Substitutions in a minibinder against dephospho-CoA kinase

Target, dephospho-CoA kinase from Desulfotruncus arcticus (possibly a single domain): MRSGKDTVAQYLADIHNFQSFAFADGIRKVCALAFPGMLTQGRKPRKLYQGLGQDLRKYDPEVWIKYTFNEIEAARNKSVIITDMRQPNEYRALRNKGFSIVRVNASHATRLERMRAVGDEFEPADLDHETERHINTFVTDFELWNEGSVEELEIQAEQMLEFLQRRGTPWVA

Starting binder, a helical minibinder of 82 residues: MKEILKYFEALGKELEKLKKKKGKKEDYKKFAKRFLKARRLLRKYAKKNKDSEDFKKLQKYFKKFVKFIARNKELLKILKKL

The two are predicted to dock like this:
């Protein structure tokens, strides 16, 4: 599902040399190792990702968080963005590491319009997924409003960086 | 590529003029439209030549354009309408 977070992440990568990470990166890597044929058809095996992700959390609820933080440390890049924070333990872990928490807001109508422009197929109920409800309760340091053009969102990303630099925080989620 | 760099250099000179002296609304409108073209050119070139020295020069100019726009309320209003 395409979002304004992807737009912001791509902008920061292209213009400010940010390195993008996702908590799902570890899930994808394990799936690619264990089920290499399932990733070559150009479609995301959503049920496999969800199932494997949940199953391994039974052994360590923070397994994907720990994996991702290890990858960030190994990269040695000071400019890092994590694009898929959704769960309360991810929020707490990012806060504990000193990340700035940022929300990209969009209306249902705006989100549906952008998904149609990209050619994604979905139902309106997908926008009310329980994970999105958790995201709305998190306290943020900065909010972006994805209700106009991509260029307007990118300008807000620059305003975000200027604001966060004054606070001395090097990380963005 | 040399045409793209010349375009960015010209827009950079226009930016410096607007920083030194408050322009007319038409001057800001012109800058905003040229910025949108510069953005399209930068993203197109990035797909082919991200690591080149010329791309790094384009990134430098582009950062200046965006910072100027982000601090200028007239340009922000104009971009919302474009």
């Amino acid at each position: 599902m395409r979002s304004g977070k992807d737009t912001v992440a791509q902008y920061l990568a292209d213009i400010h040399n940010f390195q993008s990470f996702a908590f799902a990166d570890g899930i994808r890597k394990v799936c690619a190792l264990a089920f290499p044929g399932m990733l070559t058809q150009g479609r995301k095996p959503r049920k496999l990702y969800q199932g494997l992700g949940q199953d391994l959390r039974k052994y360590d609820p923070e397994v994907w968080i720990k994996y991702t933080f290890n990858e960030i440390e190994a990269a040695r890049n000071k400019s890092v963005i994590i694009t898929d924070m959704r769960q309360p333990n991810e929020y707490r872990a990012l806060r504990n590491k000193g990340f700035s928490i940022v929300r990209v807001n969009a209306s249902h109508a705006t989100r549906l319009e952008r998904m149609r422009a990209v050619g994604d197929e979905f139902e309106p109920a997908d926008l009310d997924h329980e994970t999105e409800r958790h995201i709305n309760t998190f306290v943020t340091d900065f909010e972006l409003w994805n209700e106009g053009s991509v260029e307007e969102l990118e300008i807000q990303a620059e305003q975000m960086l200027e604001f966060l630099q004054r606070r001395g925080t090097p990380w963005v989620a | 590529m040399k045409e793209i760099l010349k375009y960015f250099e010209a827009l950079g000179k226009e930016l410096e003029k607007l920083k030194k002296k408050k322009g007319k609304k038409e001057d800001y409108k012109k800058f905003a439209k040229r910025f949108l073209k510069a953005r399209r050119l930068l993203r197109k070139y990035a797909k082919k030549n991200k690591d080149s020295e010329d791309f790094k020069k384009l990134q430098k100019y582009f950062k200046k354009f965006v910072k100027f726009i982000a601090r200028n309320k007239e340009l922000l209003k104009i971009l919302k309408k474009l």

The site comprised two mostly helical stretches of the target. One held Q10, Y11, D14, I15, H16 and the loop residue N17, and the other V150, E151, E152, E154, I155, E158, Q159 and E162. All structures and outcomes here are model predictions, and none has been tested experimentally. Each design made one substitution in the parent sequence, meaning the best binder up to that point. The starting binder could not be placed on the target with confidence.

The K80R variant, altered in binder helix 4, was predicted to bind about as tightly as the parent sequence. Arginine kept the positive charge of lysine, and neither version had a reliable binding pose. The substitution was not kept.

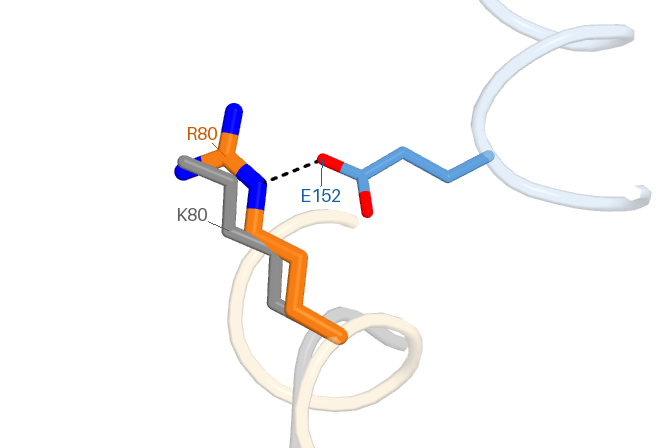
Binder substitution K80R near target E152, with the old side chain in gray, the new one in orange and target residues in blue. Only one of the repeated predictions is pictured each time, with dashes for its possible hydrogen bonds; the text goes by what most predictions agree on, which may be fewer bonds.

With K63F in helix 3, the binder's predicted affinity fell. A flexible, positive side chain became a bulky aromatic one. Losing the charge may have mattered against so acidic a site, but there was no dependable pose to confirm this, and K63 stayed.

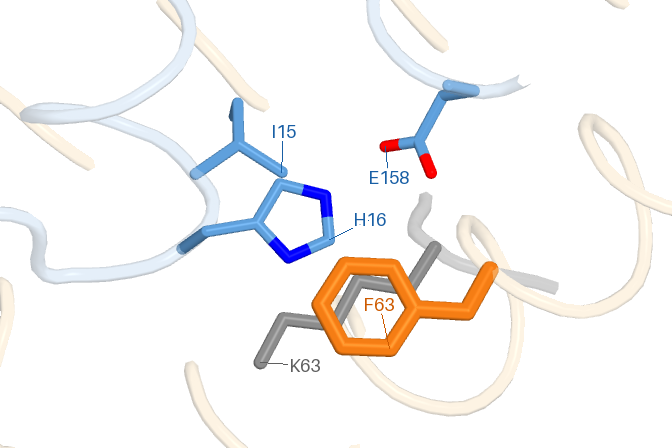
Binder substitution K63F with target I15, H16 and E158.

For R39K in helix 2, computed binding held steady. The exchange preserved the charge while giving up arginine's broad, hydrogen-bonding guanidinium group. The binder's placement remained uncertain, and R39 was retained.

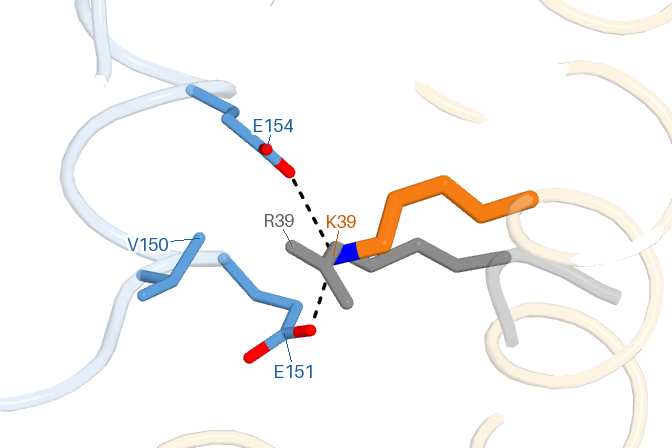
Binder substitution R39K with target V150, E151 and E154.

R43L, also in helix 2, was predicted to weaken binding. Leucine suits a helix but offers neither charge nor side-chain hydrogen bonds. With the pose still unresolved, no particular contact could account for the loss, and the substitution was dropped.

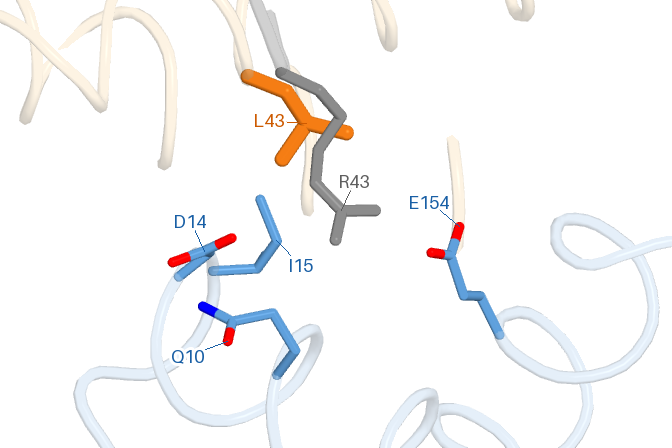
Binder substitution R43L with target Q10, D14, I15 and E154.

I69T in helix 3 sent modelled binding down relative to the parent sequence. Threonine is smaller and more polar than isoleucine, so the binder may have lost useful hydrophobic surface, although neither version docked convincingly. I69 stayed.

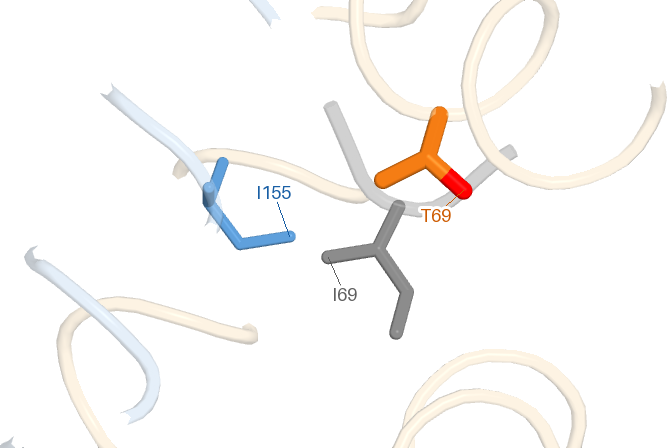
Binder substitution I69T beside target I155.

The A70P variant was likewise predicted to bind less tightly. Proline lacks the backbone NH that helical hydrogen bonding requires, and it may have distorted helix 3. There were no reliable contacts to compare, and alanine was retained.

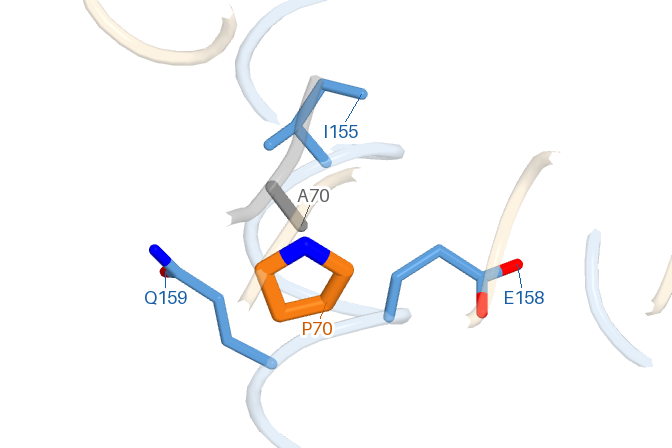
Binder substitution A70P with target I155, E158 and Q159.

With R43Y in helix 2, predicted affinity rose. The binder now adopted a credible pose, in which Y43 formed a hydrogen bond to target E154. Since leucine had done worse here, removing arginine was evidently not enough, and the benefit presumably came from some feature of tyrosine, whether its ring or its hydroxyl. R43Y entered the parent sequence.

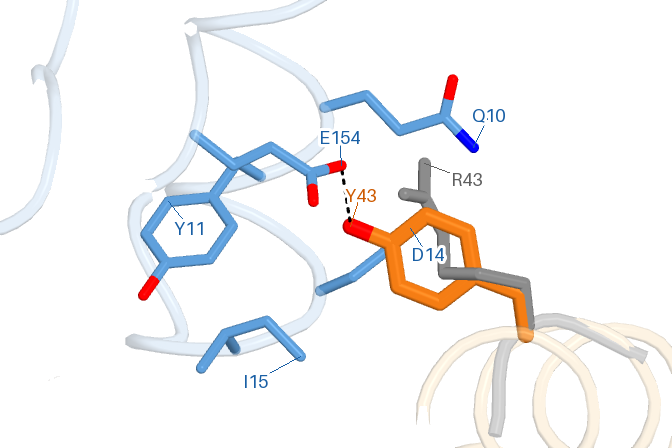
Binder substitution R43Y with target Q10, Y11, D14, I15 and E154.

For K13R in helix 1, the computed verdict was no real change. Neither lysine nor arginine made lasting contact with the target, so a conservative exchange away from the interface probably had little to act on. It was not carried forward.

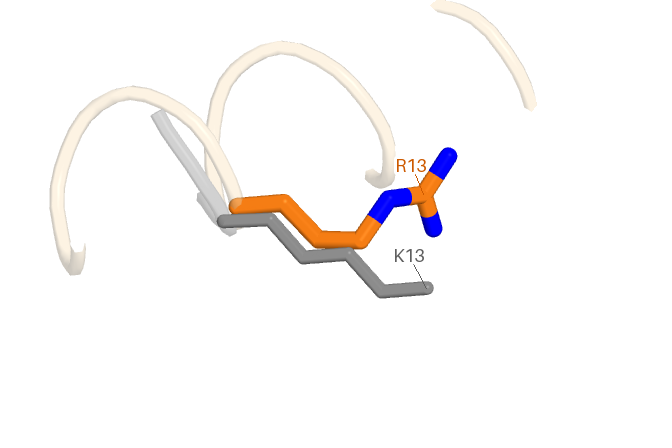
Binder substitution K13R, with no target residue close enough to be drawn.

K80R, now tried alongside Y43, was predicted to leave binding essentially unchanged. Binder K80 lay against target E152, and arginine kept that contact while adding a salt bridge to it. An exposed ion pair competes with water, which may be why the addition brought no clear gain. The parent sequence kept K80.

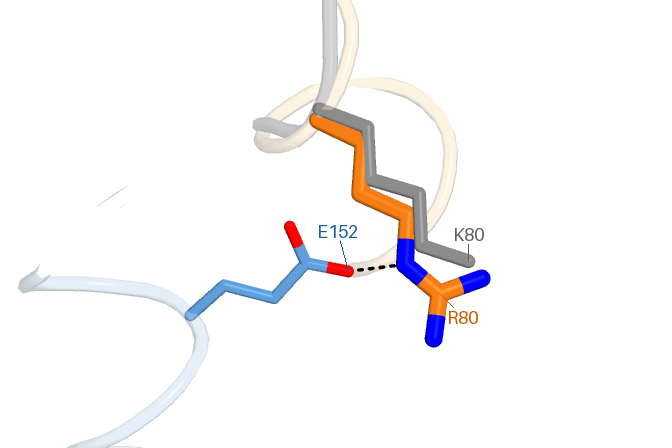
Binder substitution K80R beside target E152, in the design carrying Y43.

V66K in helix 3 drove modelled binding sharply down. Valine had packed against target I155 and E158, and with lysine the binder no longer had a trustworthy pose. Despite the acidic neighbourhood, the likely problem was fitting a long, charged side chain into a tight space beside I155. The substitution was discarded.

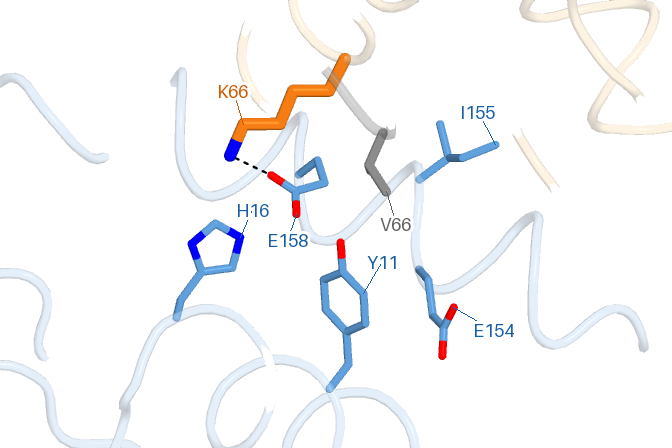
Binder substitution V66K with target Y11, H16, E154, I155 and E158.

The L76D variant, altered in helix 4, was predicted to bind far less tightly than the parent sequence. Leucine had made a hydrophobic contact with target I155, whereas aspartate left the placement uncertain. The substitution probably both removed nonpolar packing and brought a negative charge toward an acidic helix. L76 stayed.

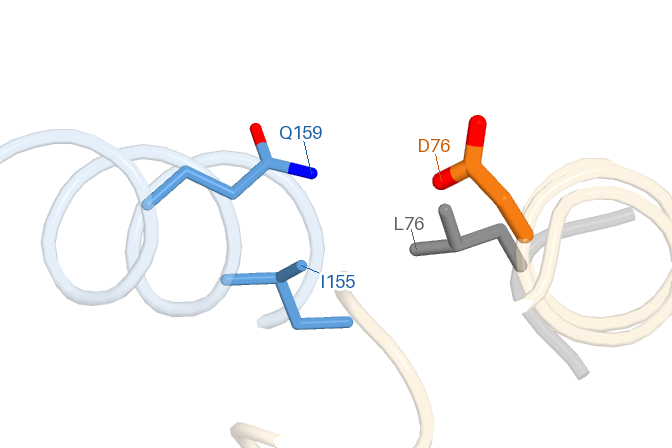
Binder substitution L76D with target I155 and Q159.

With K63E in helix 3, expected affinity fell steeply. Lysine had rested against target I15 and H16, and glutamate cost the binder its defined pose. Repulsion from nearby carboxylates such as target E158 was a plausible cause. Together with the earlier phenylalanine result, this suggested that the position benefited from a long, positive side chain, and K63 was retained.

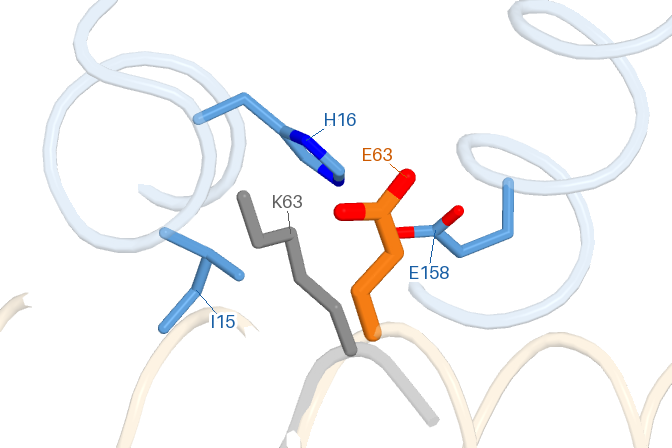
Binder substitution K63E with target I15, H16 and E158.

For K80H in helix 4, computed binding improved greatly. Like lysine, histidine packed against target E152, but it also formed a hydrogen bond to that residue. Because arginine's salt bridge had made little difference, a compact ring with a well-placed donor may have suited this spot better than a long cation. The contacts alone did not explain the size of the gain. K80H joined R43Y in the parent sequence.

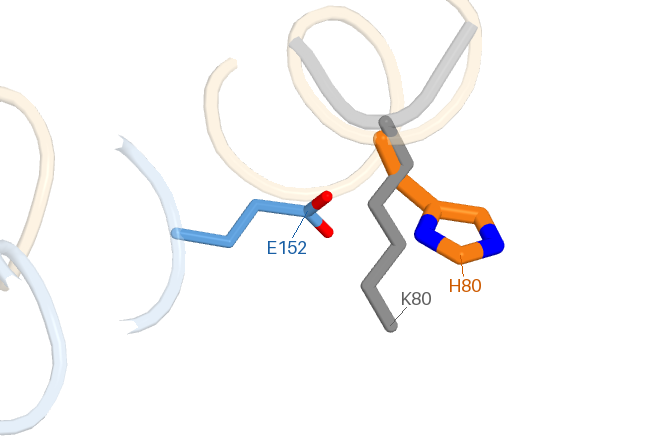
Binder substitution K80H beside target E152.

V66T in helix 3 was predicted to strengthen binding. In this parent sequence, valine packed against target Y11, I155 and E158. Threonine kept the Y11 and I155 contacts, gave up E158 and added a hydrogen bond to Y11, while the side-by-side packing of binder A70 shifted from target Q159 to E158. Threonine has nearly the shape of valine, so it probably supplied a polar partner for Y11 without the bulk or charge of lysine. V66T was carried forward.

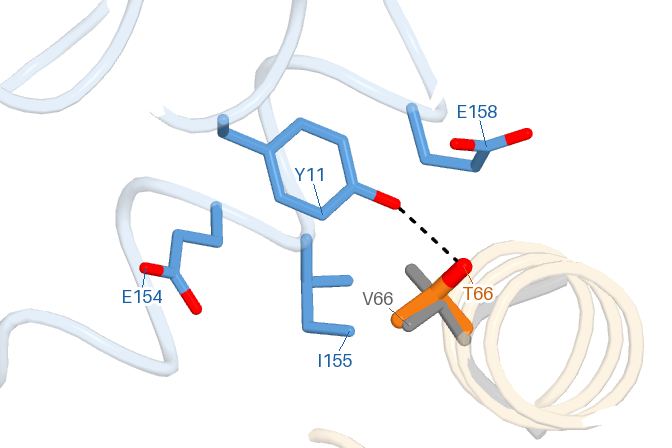
Binder substitution V66T with target Y11, E154, I155 and E158.

Y43F in helix 2 left modelled binding about level with the parent sequence. By this stage Y43 packed against target D14 and no longer showed its hydrogen bond to E154. Phenylalanine kept the D14 contact and also reached I15. The hydroxyl therefore seemed dispensable in this background, and the earlier loss with leucine pointed to the aromatic ring as the useful feature. Y43 stayed.

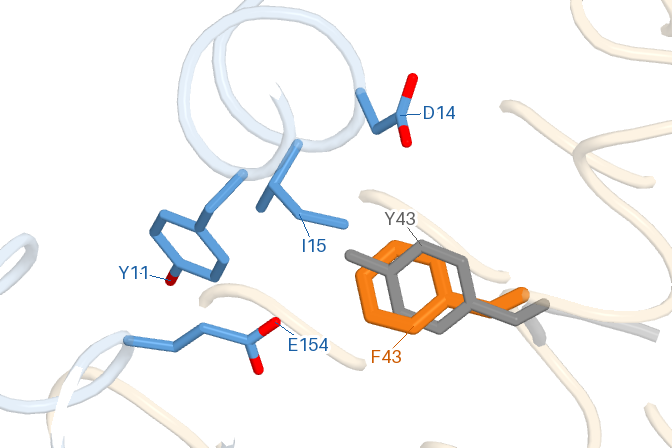
Binder substitution Y43F with target Y11, D14, I15 and E154.

The best design overall carried R43Y, V66T and K80H. It was predicted to bind far better than the starting binder, with a confidently modelled interface formed mainly by helices 2, 3 and 4.

Final binder: MKEILKYFEALGKELEKLKKKKGKKEDYKKFAKRFLKARRLLYKYAKKNKDSEDFKKLQKYFKKFTKFIARNKELLKILHKL

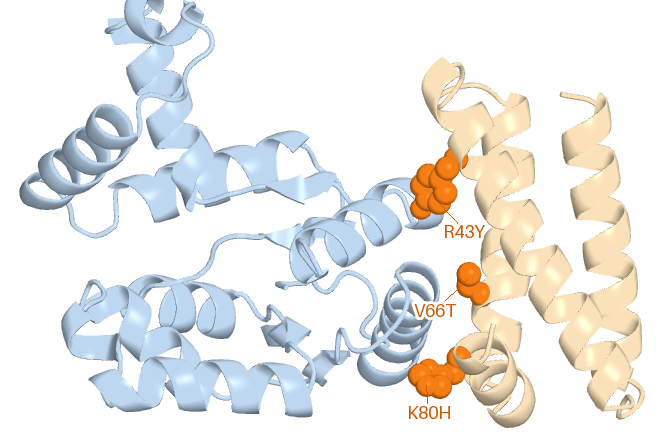
The whole final complex, with the target in pale blue, the binder in pale orange and the side chains that differ from the start as orange spheres.

For this target, the predictions favored uncharged packing around I155, supplied by binder T66, I69 and L76. Position 66 did best with a small, branched side chain able to hydrogen-bond to target Y11, while 69 and 76 were better left hydrophobic. Position 43, beside target D14, favored an aromatic ring, with tyrosine and phenylalanine about equal. Position 80 favored histidine over lysine or arginine against target E152, and position 63 favored lysine against target I15 and H16.

Around these positions, the model matched the acidic surface with positive side chains. Binder R39 formed salt bridges with target E151 and E154, K50 with D14, and R71 with E162. Binder Q59 hydrogen-bonded to target N17 and the D14 backbone, and A70 made a backbone hydrogen bond to Q159. Binder L36, F62, K67 and L79 packed against target E151, I15, E158 and E152, respectively. Apart from R39 and A70, these supporting residues were never varied, so their importance remained uncertain.

The predictions argued most strongly against lysine at binder position 66 and acidic residues at 63 or 76. Leucine at 43, phenylalanine at 63, threonine at 69 and proline at 70 were also disfavored, though only before a pose had emerged. Exchanges between lysine and arginine offered no clear predicted gain, and the improvements came from aromatic or small polar side chains fitted to their immediate neighbours.